Interviewer: The target is a cupin domain-containing protein from Haloferacaceae, possibly a single domain of it: MVEHLAYTEVPDNSDVDGFEQHVLLYNYNMMLTHNVIAADAESPYHSHPHEQIGYVVSGEGTQIVDGEEYDLTPGTCYRLESGERHSMRADRDVPLEVIDIFHPVREDYLPE

The starting design is a minibinder of 78 residues: EKLKLSPEQRKRVIETALYFFVYLNLVSDEEKRASFARYLKRVMGFPEEYIERFLERIKEKKPKTYDDFDKLLSEVLQ

Backbone model:
Amino acid sequence: MVEHLAYTEVPDNSDVDGFEQHVLLYNYNMMLTHNVIAADAESPYHSHPHEQIGYVVSGEGTQIVDGEEYDLTPGTCYRLESGERHSMRADRDVPLEVIDIFHPVREDYLPE
Amino acid sequence: EKLKLSPEQRKRVIETALYFFVYLNLVSDEEKRASFARYLKRVMGFPEEYIERFLERIKEKKPKTYDDFDKLLSEVLQ
Repeated sequence: MVEHLAYTEVPDNSDVDGFEQHVLLYNYNMMLTHNVIAADAESPYHSHPHEQIGYVVSGEGTQIVDGEEYDLTPGTCYRLESGERHSMRADRDVPLEVIDIFHPVREDYLPE
Repeated sequence: EKLKLSPEQRKRVIETALYFFVYLNLVSDEEKRASFARYLKRVMGFPEEYIERFLERIKEKKPKTYDDFDKLLSEVLQ
């Protein structure tokens, strides 16, 4: 069955100030999320066993991976291996908007 | 009463178990077990008793291959 969804239909899954997360579509294997980091904000610095690929939709900022910094601009793609510690910081003047794809499904984002 | 899985669900359960317990090196056994338990519950809809049985059997048998997990899952689903 084909499924369609707009992120505007999905509640914010985050309780972290300056960080919005929309859990969009998933199947038994992979999950898509949409995330917005407010201007001058930073996402939590964390790791997870799930592999991740992402794409910068809009804004500018910095990705931190295991202590190393990488510039993010629209169209930047990134790949995170299982267990790499990472976060993103939006520039002072503009929010950073990304989509992230996970494998396996980020089961920790789903309700009981 | 018995948990039934579609062929696709069965395949993905086994592949996900392989990912967490065989391929993944950077995560503690406790975190692997927690993540897989949540996957079985929240993604696959396993009843708690099946989750507990499958995790216990994985811990006991330390399966390494797809066929190992497939046989083990079959025993749990009986």

Where do they meet?

Designer: Mostly along the target's loops. The binder's first helix lies against target Tyr28, Asn29, Pro49 and Pro104. Its second helix also reaches Tyr28, and meets the target's acidic end around Glu107, Asp108 and Glu112. Every effect described here is computed from a predicted structure of the interface, and nothing is measured.

Interviewer: With the starting design as the parent, what does Y39K do?

Designer: It is predicted to be severely damaging. Binder Tyr39, on the second helix, hydrogen-bonds to the backbone of target Tyr28 and rests against Glu107. The lysine variant has no reliable placement on the target. A positive charge might seem to suit Glu107, but a flexible chain probably cannot bridge those separate segments as the tyrosine does.

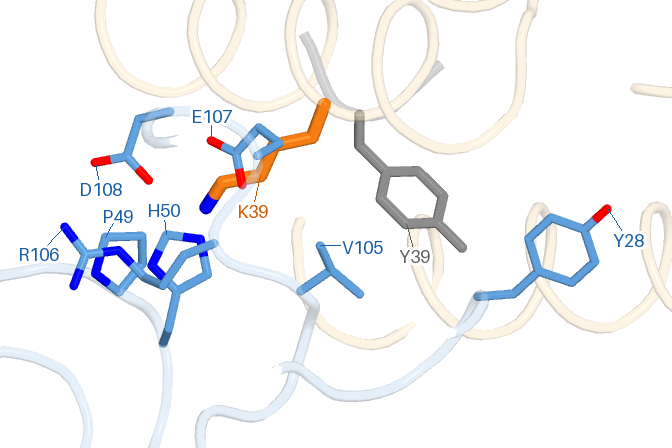
Y39K near target Tyr28 and Glu107, with the variant laid onto the parent's pose, the old side chain gray, the new one orange and target residues blue. The close-ups each come from a single predicted structure, whose polar contacts are dashed; some don't hold up in repeat predictions, and the text doesn't count them.

Interviewer: And S35E, a turn earlier on that helix?

Designer: Predicted affinity decreases sharply. Binder Ser35 hydrogen-bonds to target Glu107, and with glutamate there the binding arrangement becomes uncertain. The likely trouble is a larger, negative side chain facing another carboxylate.

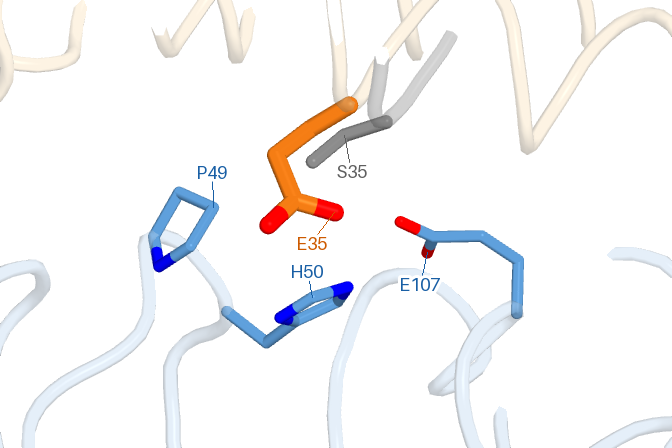
S35E with target Pro49, His50 and Glu107.

Interviewer: What about Y19R, on the first helix?

Designer: That variant is predicted to bind worse. Binder Tyr19 lies against target Pro49, Glu51 and Pro104, and hydrogen-bonds to the Pro49 backbone. Arginine could in principle pair with Glu51, but no dependable complex emerges. Aromatic rings stack well on proline, which may be what is missed.

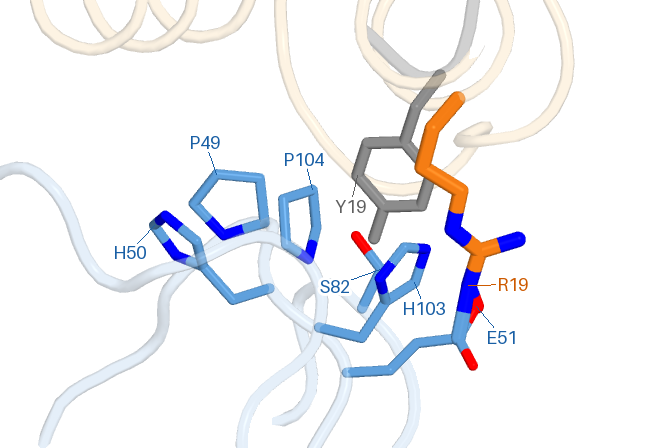
Y19R among target Pro49, Glu51 and Pro104.

Interviewer: How does Q9T fare?

Designer: It is predicted to be strongly deleterious. Gln9, on the binder's first helix, touches target Tyr28 and hydrogen-bonds to it. Threonine is shorter and less suited to a helix, so either reach or helix stability could suffer. The variant's position is too uncertain to tell which.

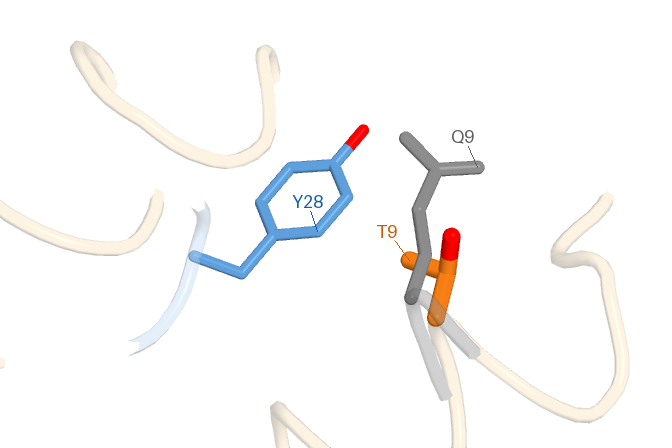
Q9T beside target Tyr28.

Interviewer: Back at binder position 19, what happens with Y19N?

Designer: There is a large decrease in predicted affinity, and the binder finds no convincing fit. Asparagine can form hydrogen bonds, but it is probably too short to reach the backbone of target Pro49 and too polar to replace the ring against the prolines.

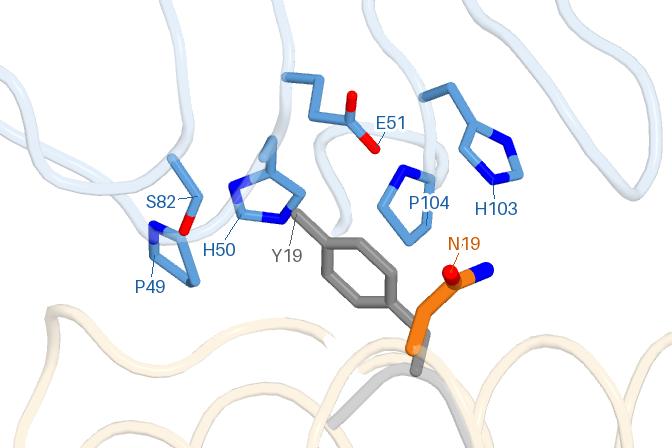
Y19N with target Pro49, His103 and Pro104.

Interviewer: And Y19I?

Designer: Binding is predicted to be worse than the parent's, again without a trustworthy placement. Isoleucine, like arginine, costs less than asparagine, perhaps because both offer more hydrocarbon to the target's prolines. None of these replacements has tyrosine's combination of ring and hydroxyl.

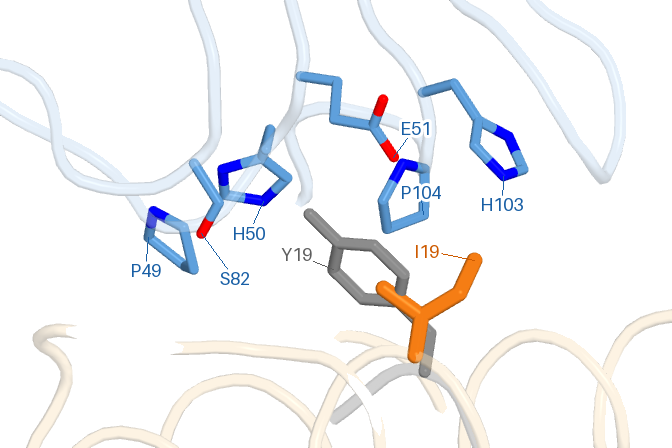
Y19I near target Pro49, Glu51 and Pro104.

Interviewer: What does the charge reversal R38E do?

Designer: It is predicted to be highly damaging. Arg38, on the binder's second helix, forms a salt bridge with target Glu107 and leans on Asp108. The variant's contacts cannot be read reliably, but a glutamate here would be expected to turn attraction into repulsion.

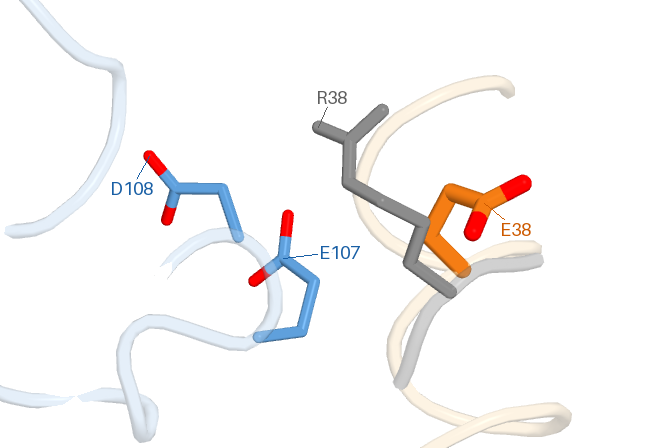
R38E with target Glu107 and Asp108.

Interviewer: What comes of F20K?

Designer: The variant is predicted to bind far worse. Phe20, on the binder's first helix, covers target Pro49 and Pro104, whereas lysine leaves the complex poorly defined. Presumably this nonpolar patch cannot compensate for burying a charge.

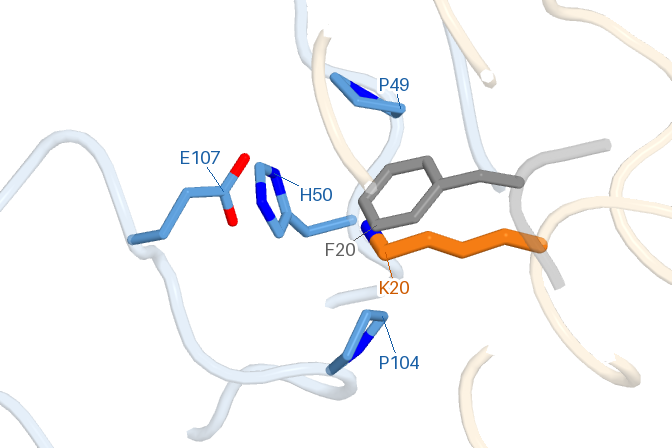
F20K beside target Pro49 and Pro104.

Interviewer: And R12A?

Designer: Predicted affinity increases greatly, and this variant becomes the parent. Arg12, on the binder's first helix, lies against target Tyr28 and Asn29, while alanine touches only Tyr28. Binder Ser35 also loses its hydrogen bond to target Glu107, so the contacts alone don't explain the gain. Possibly a small, helix-favoring residue lets the target's tyrosine settle more comfortably.

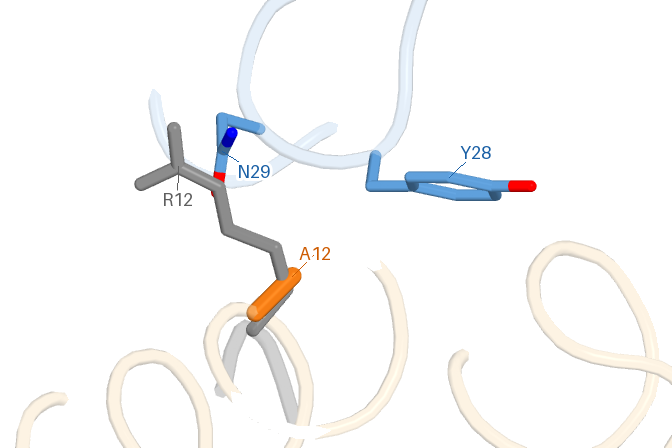
R12A with target Tyr28 and Asn29.

Interviewer: With Ala12 carried forward in the binder, what does R42K do?

Designer: It is predicted to be deleterious. In this parent, Arg42 on the second helix hydrogen-bonds to the backbone of target Glu107 and Leu110, lies along Leu110, Pro111 and Glu112, and forms a salt bridge with Glu112. Lysine keeps the hydrogen bonds and the bridge, but its close packing is limited to Leu110. Binder Arg38 also slips off target Asp108, and binder Tyr39 off Glu107. Arginine's broad, flat end seems to matter beyond its charge.

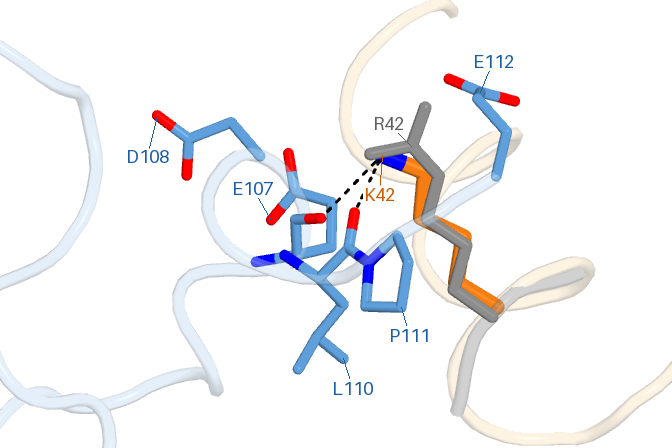
R42K with target Glu107, Leu110, Pro111 and Glu112.

Interviewer: How about R38H?

Designer: Much worse binding is predicted. Histidine still touches target Glu107 but gives up the salt bridge and the contact with Asp108, and binder Arg42 no longer packs against target Glu112. Being shorter and mostly uncharged, histidine is probably a poor partner for this acidic patch.

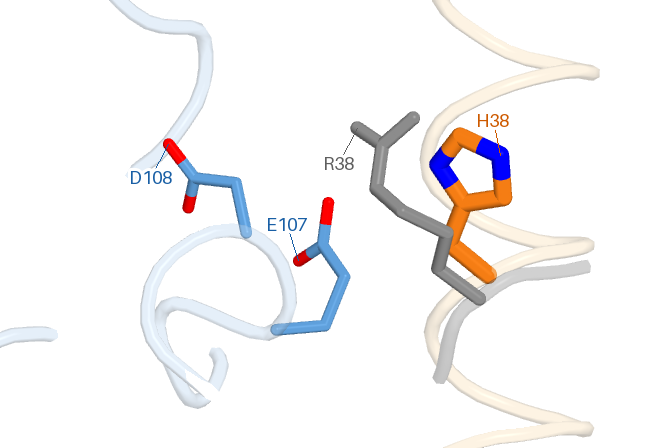
R38H beside target Glu107 and Asp108.

Interviewer: What is the effect of V43N?

Designer: Predicted affinity decreases steeply. Val43, on the binder's second helix, nestles against target Tyr28 and Val105. Asparagine leaves both and touches Leu110 instead, while binder Arg38 loses target Asp108. This suggests that the spot needs a nonpolar side chain, and similar size is not enough.

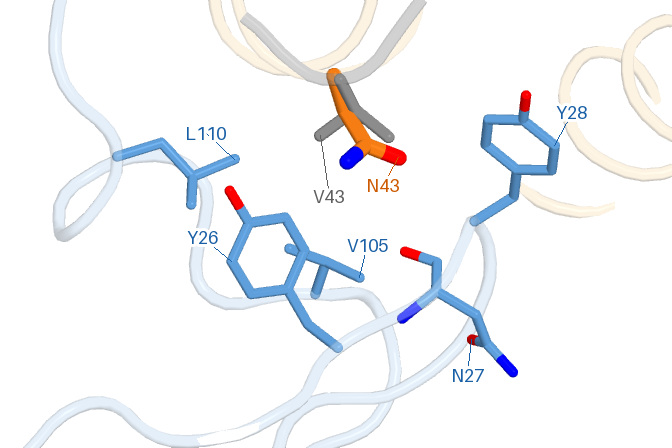
V43N among target Tyr28, Val105 and Leu110.

Interviewer: And E15D?

Designer: That edit is predicted to be neutral, so the parent stays. Glu15, on the binder's first helix, only grazes target Asn29, and the shorter aspartate has no lasting contact. Binder Arg38 loses target Asp108 here too, which suggests that this contact matters little by itself.

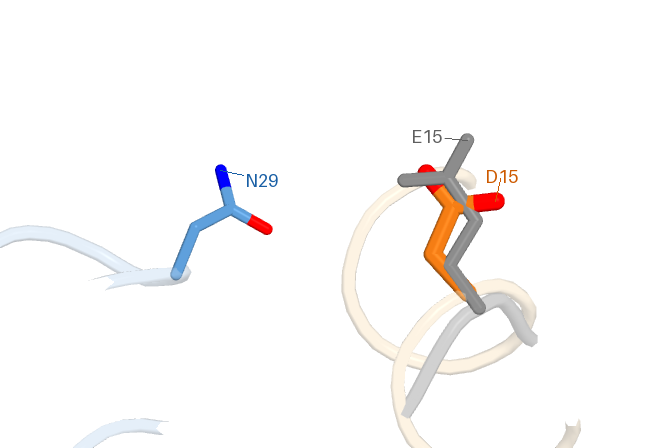
E15D near target Asn29.

Interviewer: What does R38N give?

Designer: A variant predicted to bind worse. Asparagine stays against target Glu107 without the salt bridge or the Asp108 contact, and binder Tyr39 comes away from Glu107. Every replacement tried for binder Arg38 sacrifices its positive charge, the likely common cause. The contacts don't show why asparagine costs less than histidine.

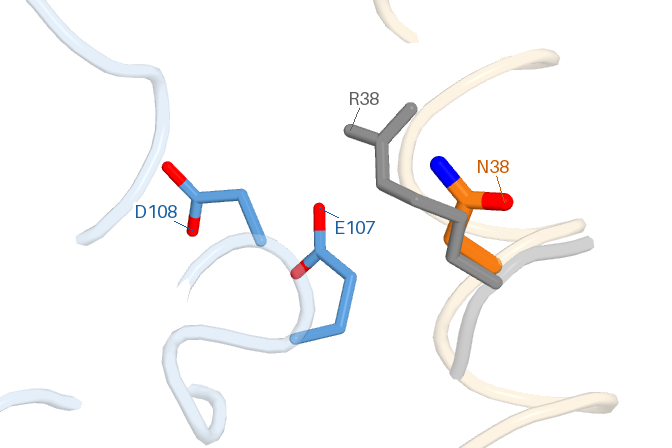
R38N with target Glu107 and Asp108.

Interviewer: How does E31D compare with the parent?

Designer: It is predicted to be tolerated, with no real change, and is not kept. Glu31, on the binder's second helix, just brushes target Pro49, and aspartate makes no consistent contact. Binder Lys41 gains a salt bridge to target Glu112 while binder Arg38 loses Asp108, so an added salt bridge need not bring a net gain.

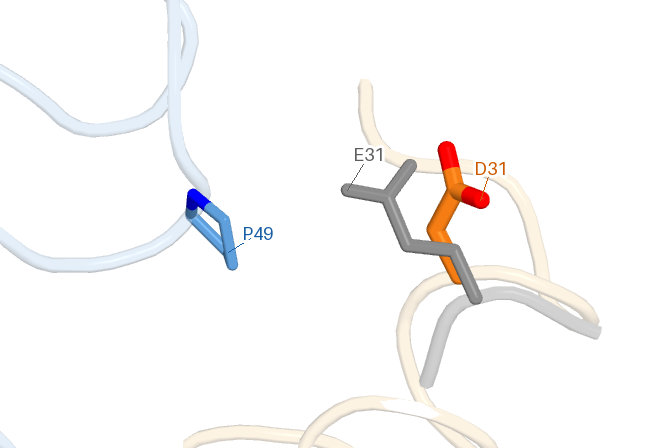
E31D near target Pro49.

Interviewer: What happens with R42A?

Designer: Predicted affinity decreases. Alanine retains only a contact with target Leu110, losing the backbone hydrogen bonds and the salt bridge, which probably accounts for the cost. At target Glu107, binder Ser35 regains its hydrogen bond while binder Tyr39 loses its contact.

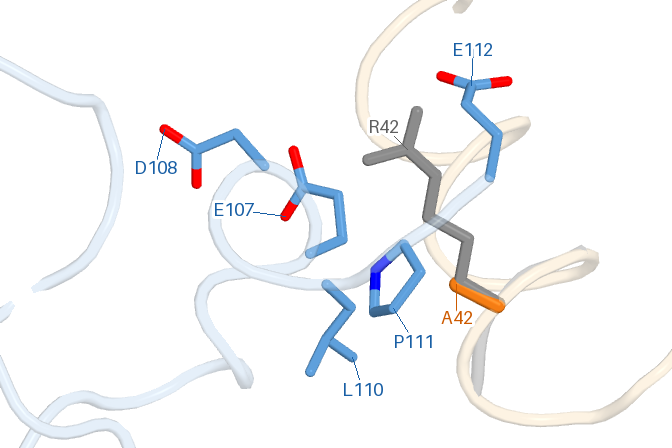
R42A with target Glu107, Leu110 and Glu112.

Interviewer: And R42H?

Designer: It is predicted to be very damaging. Histidine touches target Leu110 and Glu112 and hydrogen-bonds to the Pro111 backbone, but arginine's own hydrogen bonds and salt bridge are gone. Binder Arg38 and Tyr39 lose their contacts with target Asp108 and Glu107, respectively. Since alanine costs less, a rigid ring may hold the target's tail in a less favorable position.

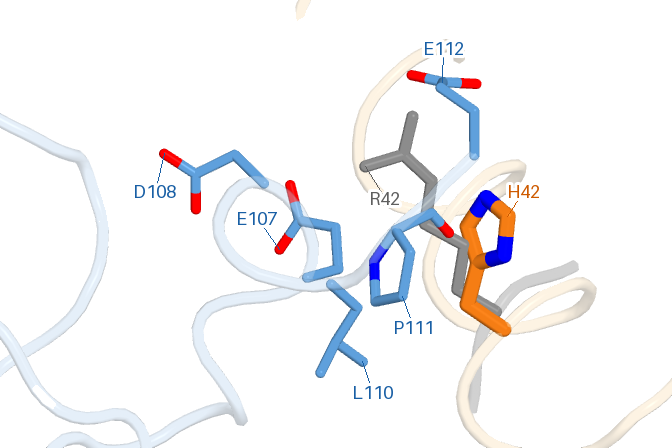
R42H beside target Leu110, Pro111 and Glu112.

Interviewer: What about L26A, in the loop between those helices?

Designer: This edit is predicted to be beneficial and is carried forward. Neither leucine nor alanine keeps contact with the target, so the effect looks indirect. Binder Lys32 now meets target Pro49, binder Ser35 recovers its hydrogen bond to Glu107, and binder Arg38 lets go of Asp108. A smaller loop residue may let the second helix sit differently, though the contacts don't establish that.

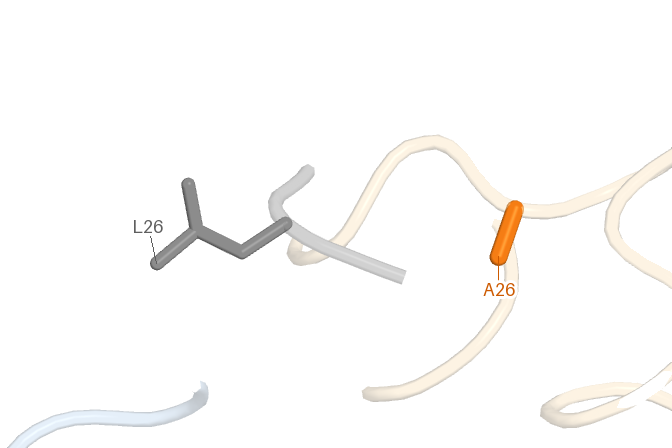
L26A, with the old binder laid onto the new pose and no target residue close enough to be drawn.

Interviewer: Which design is best overall?

Designer: R12A/L26A, which has a confidently modelled interface and is predicted to bind far better than the start. Its sequence is: EKLKLSPEQRKAVIETALYFFVYLNAVSDEEKRASFARYLKRVMGFPEEYIERFLERIKEKKPKTYDDFDKLLSEVLQ

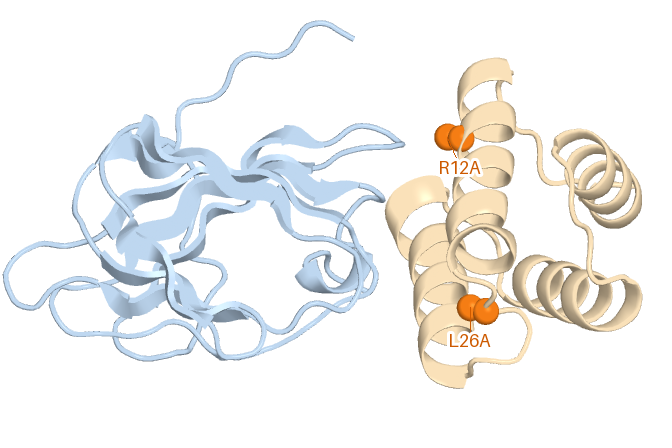
The whole final complex, with the target pale blue, the binder pale orange and the R12A/L26A side chains as orange spheres.

Interviewer: So what does this target want from a binder?

Designer: The predictions favor aromatic rings at binder positions 19 and 20, over target Pro49 and Pro104. Around target Tyr28 they favor a small residue at binder position 12, glutamine over threonine at 9, a nonpolar valine at 43, and a tyrosine at 39 that reaches the backbone. Binder Glu8, Thr16 and Met44 also line the interface, but no variant tests them.

For the target's acidic end, the predictions favor arginine at binder positions 38 and 42, pairing with target Glu107 and Glu112, and a small hydrogen-bonding serine at binder position 35. Away from the interface they prefer alanine to leucine at 26, and at its edge they accept either acidic residue at 15 and 31. They disfavor negative charge facing target Glu107, charged or small polar residues in place of the binder's rings and valine, and even lysine as a substitute for binder Arg42.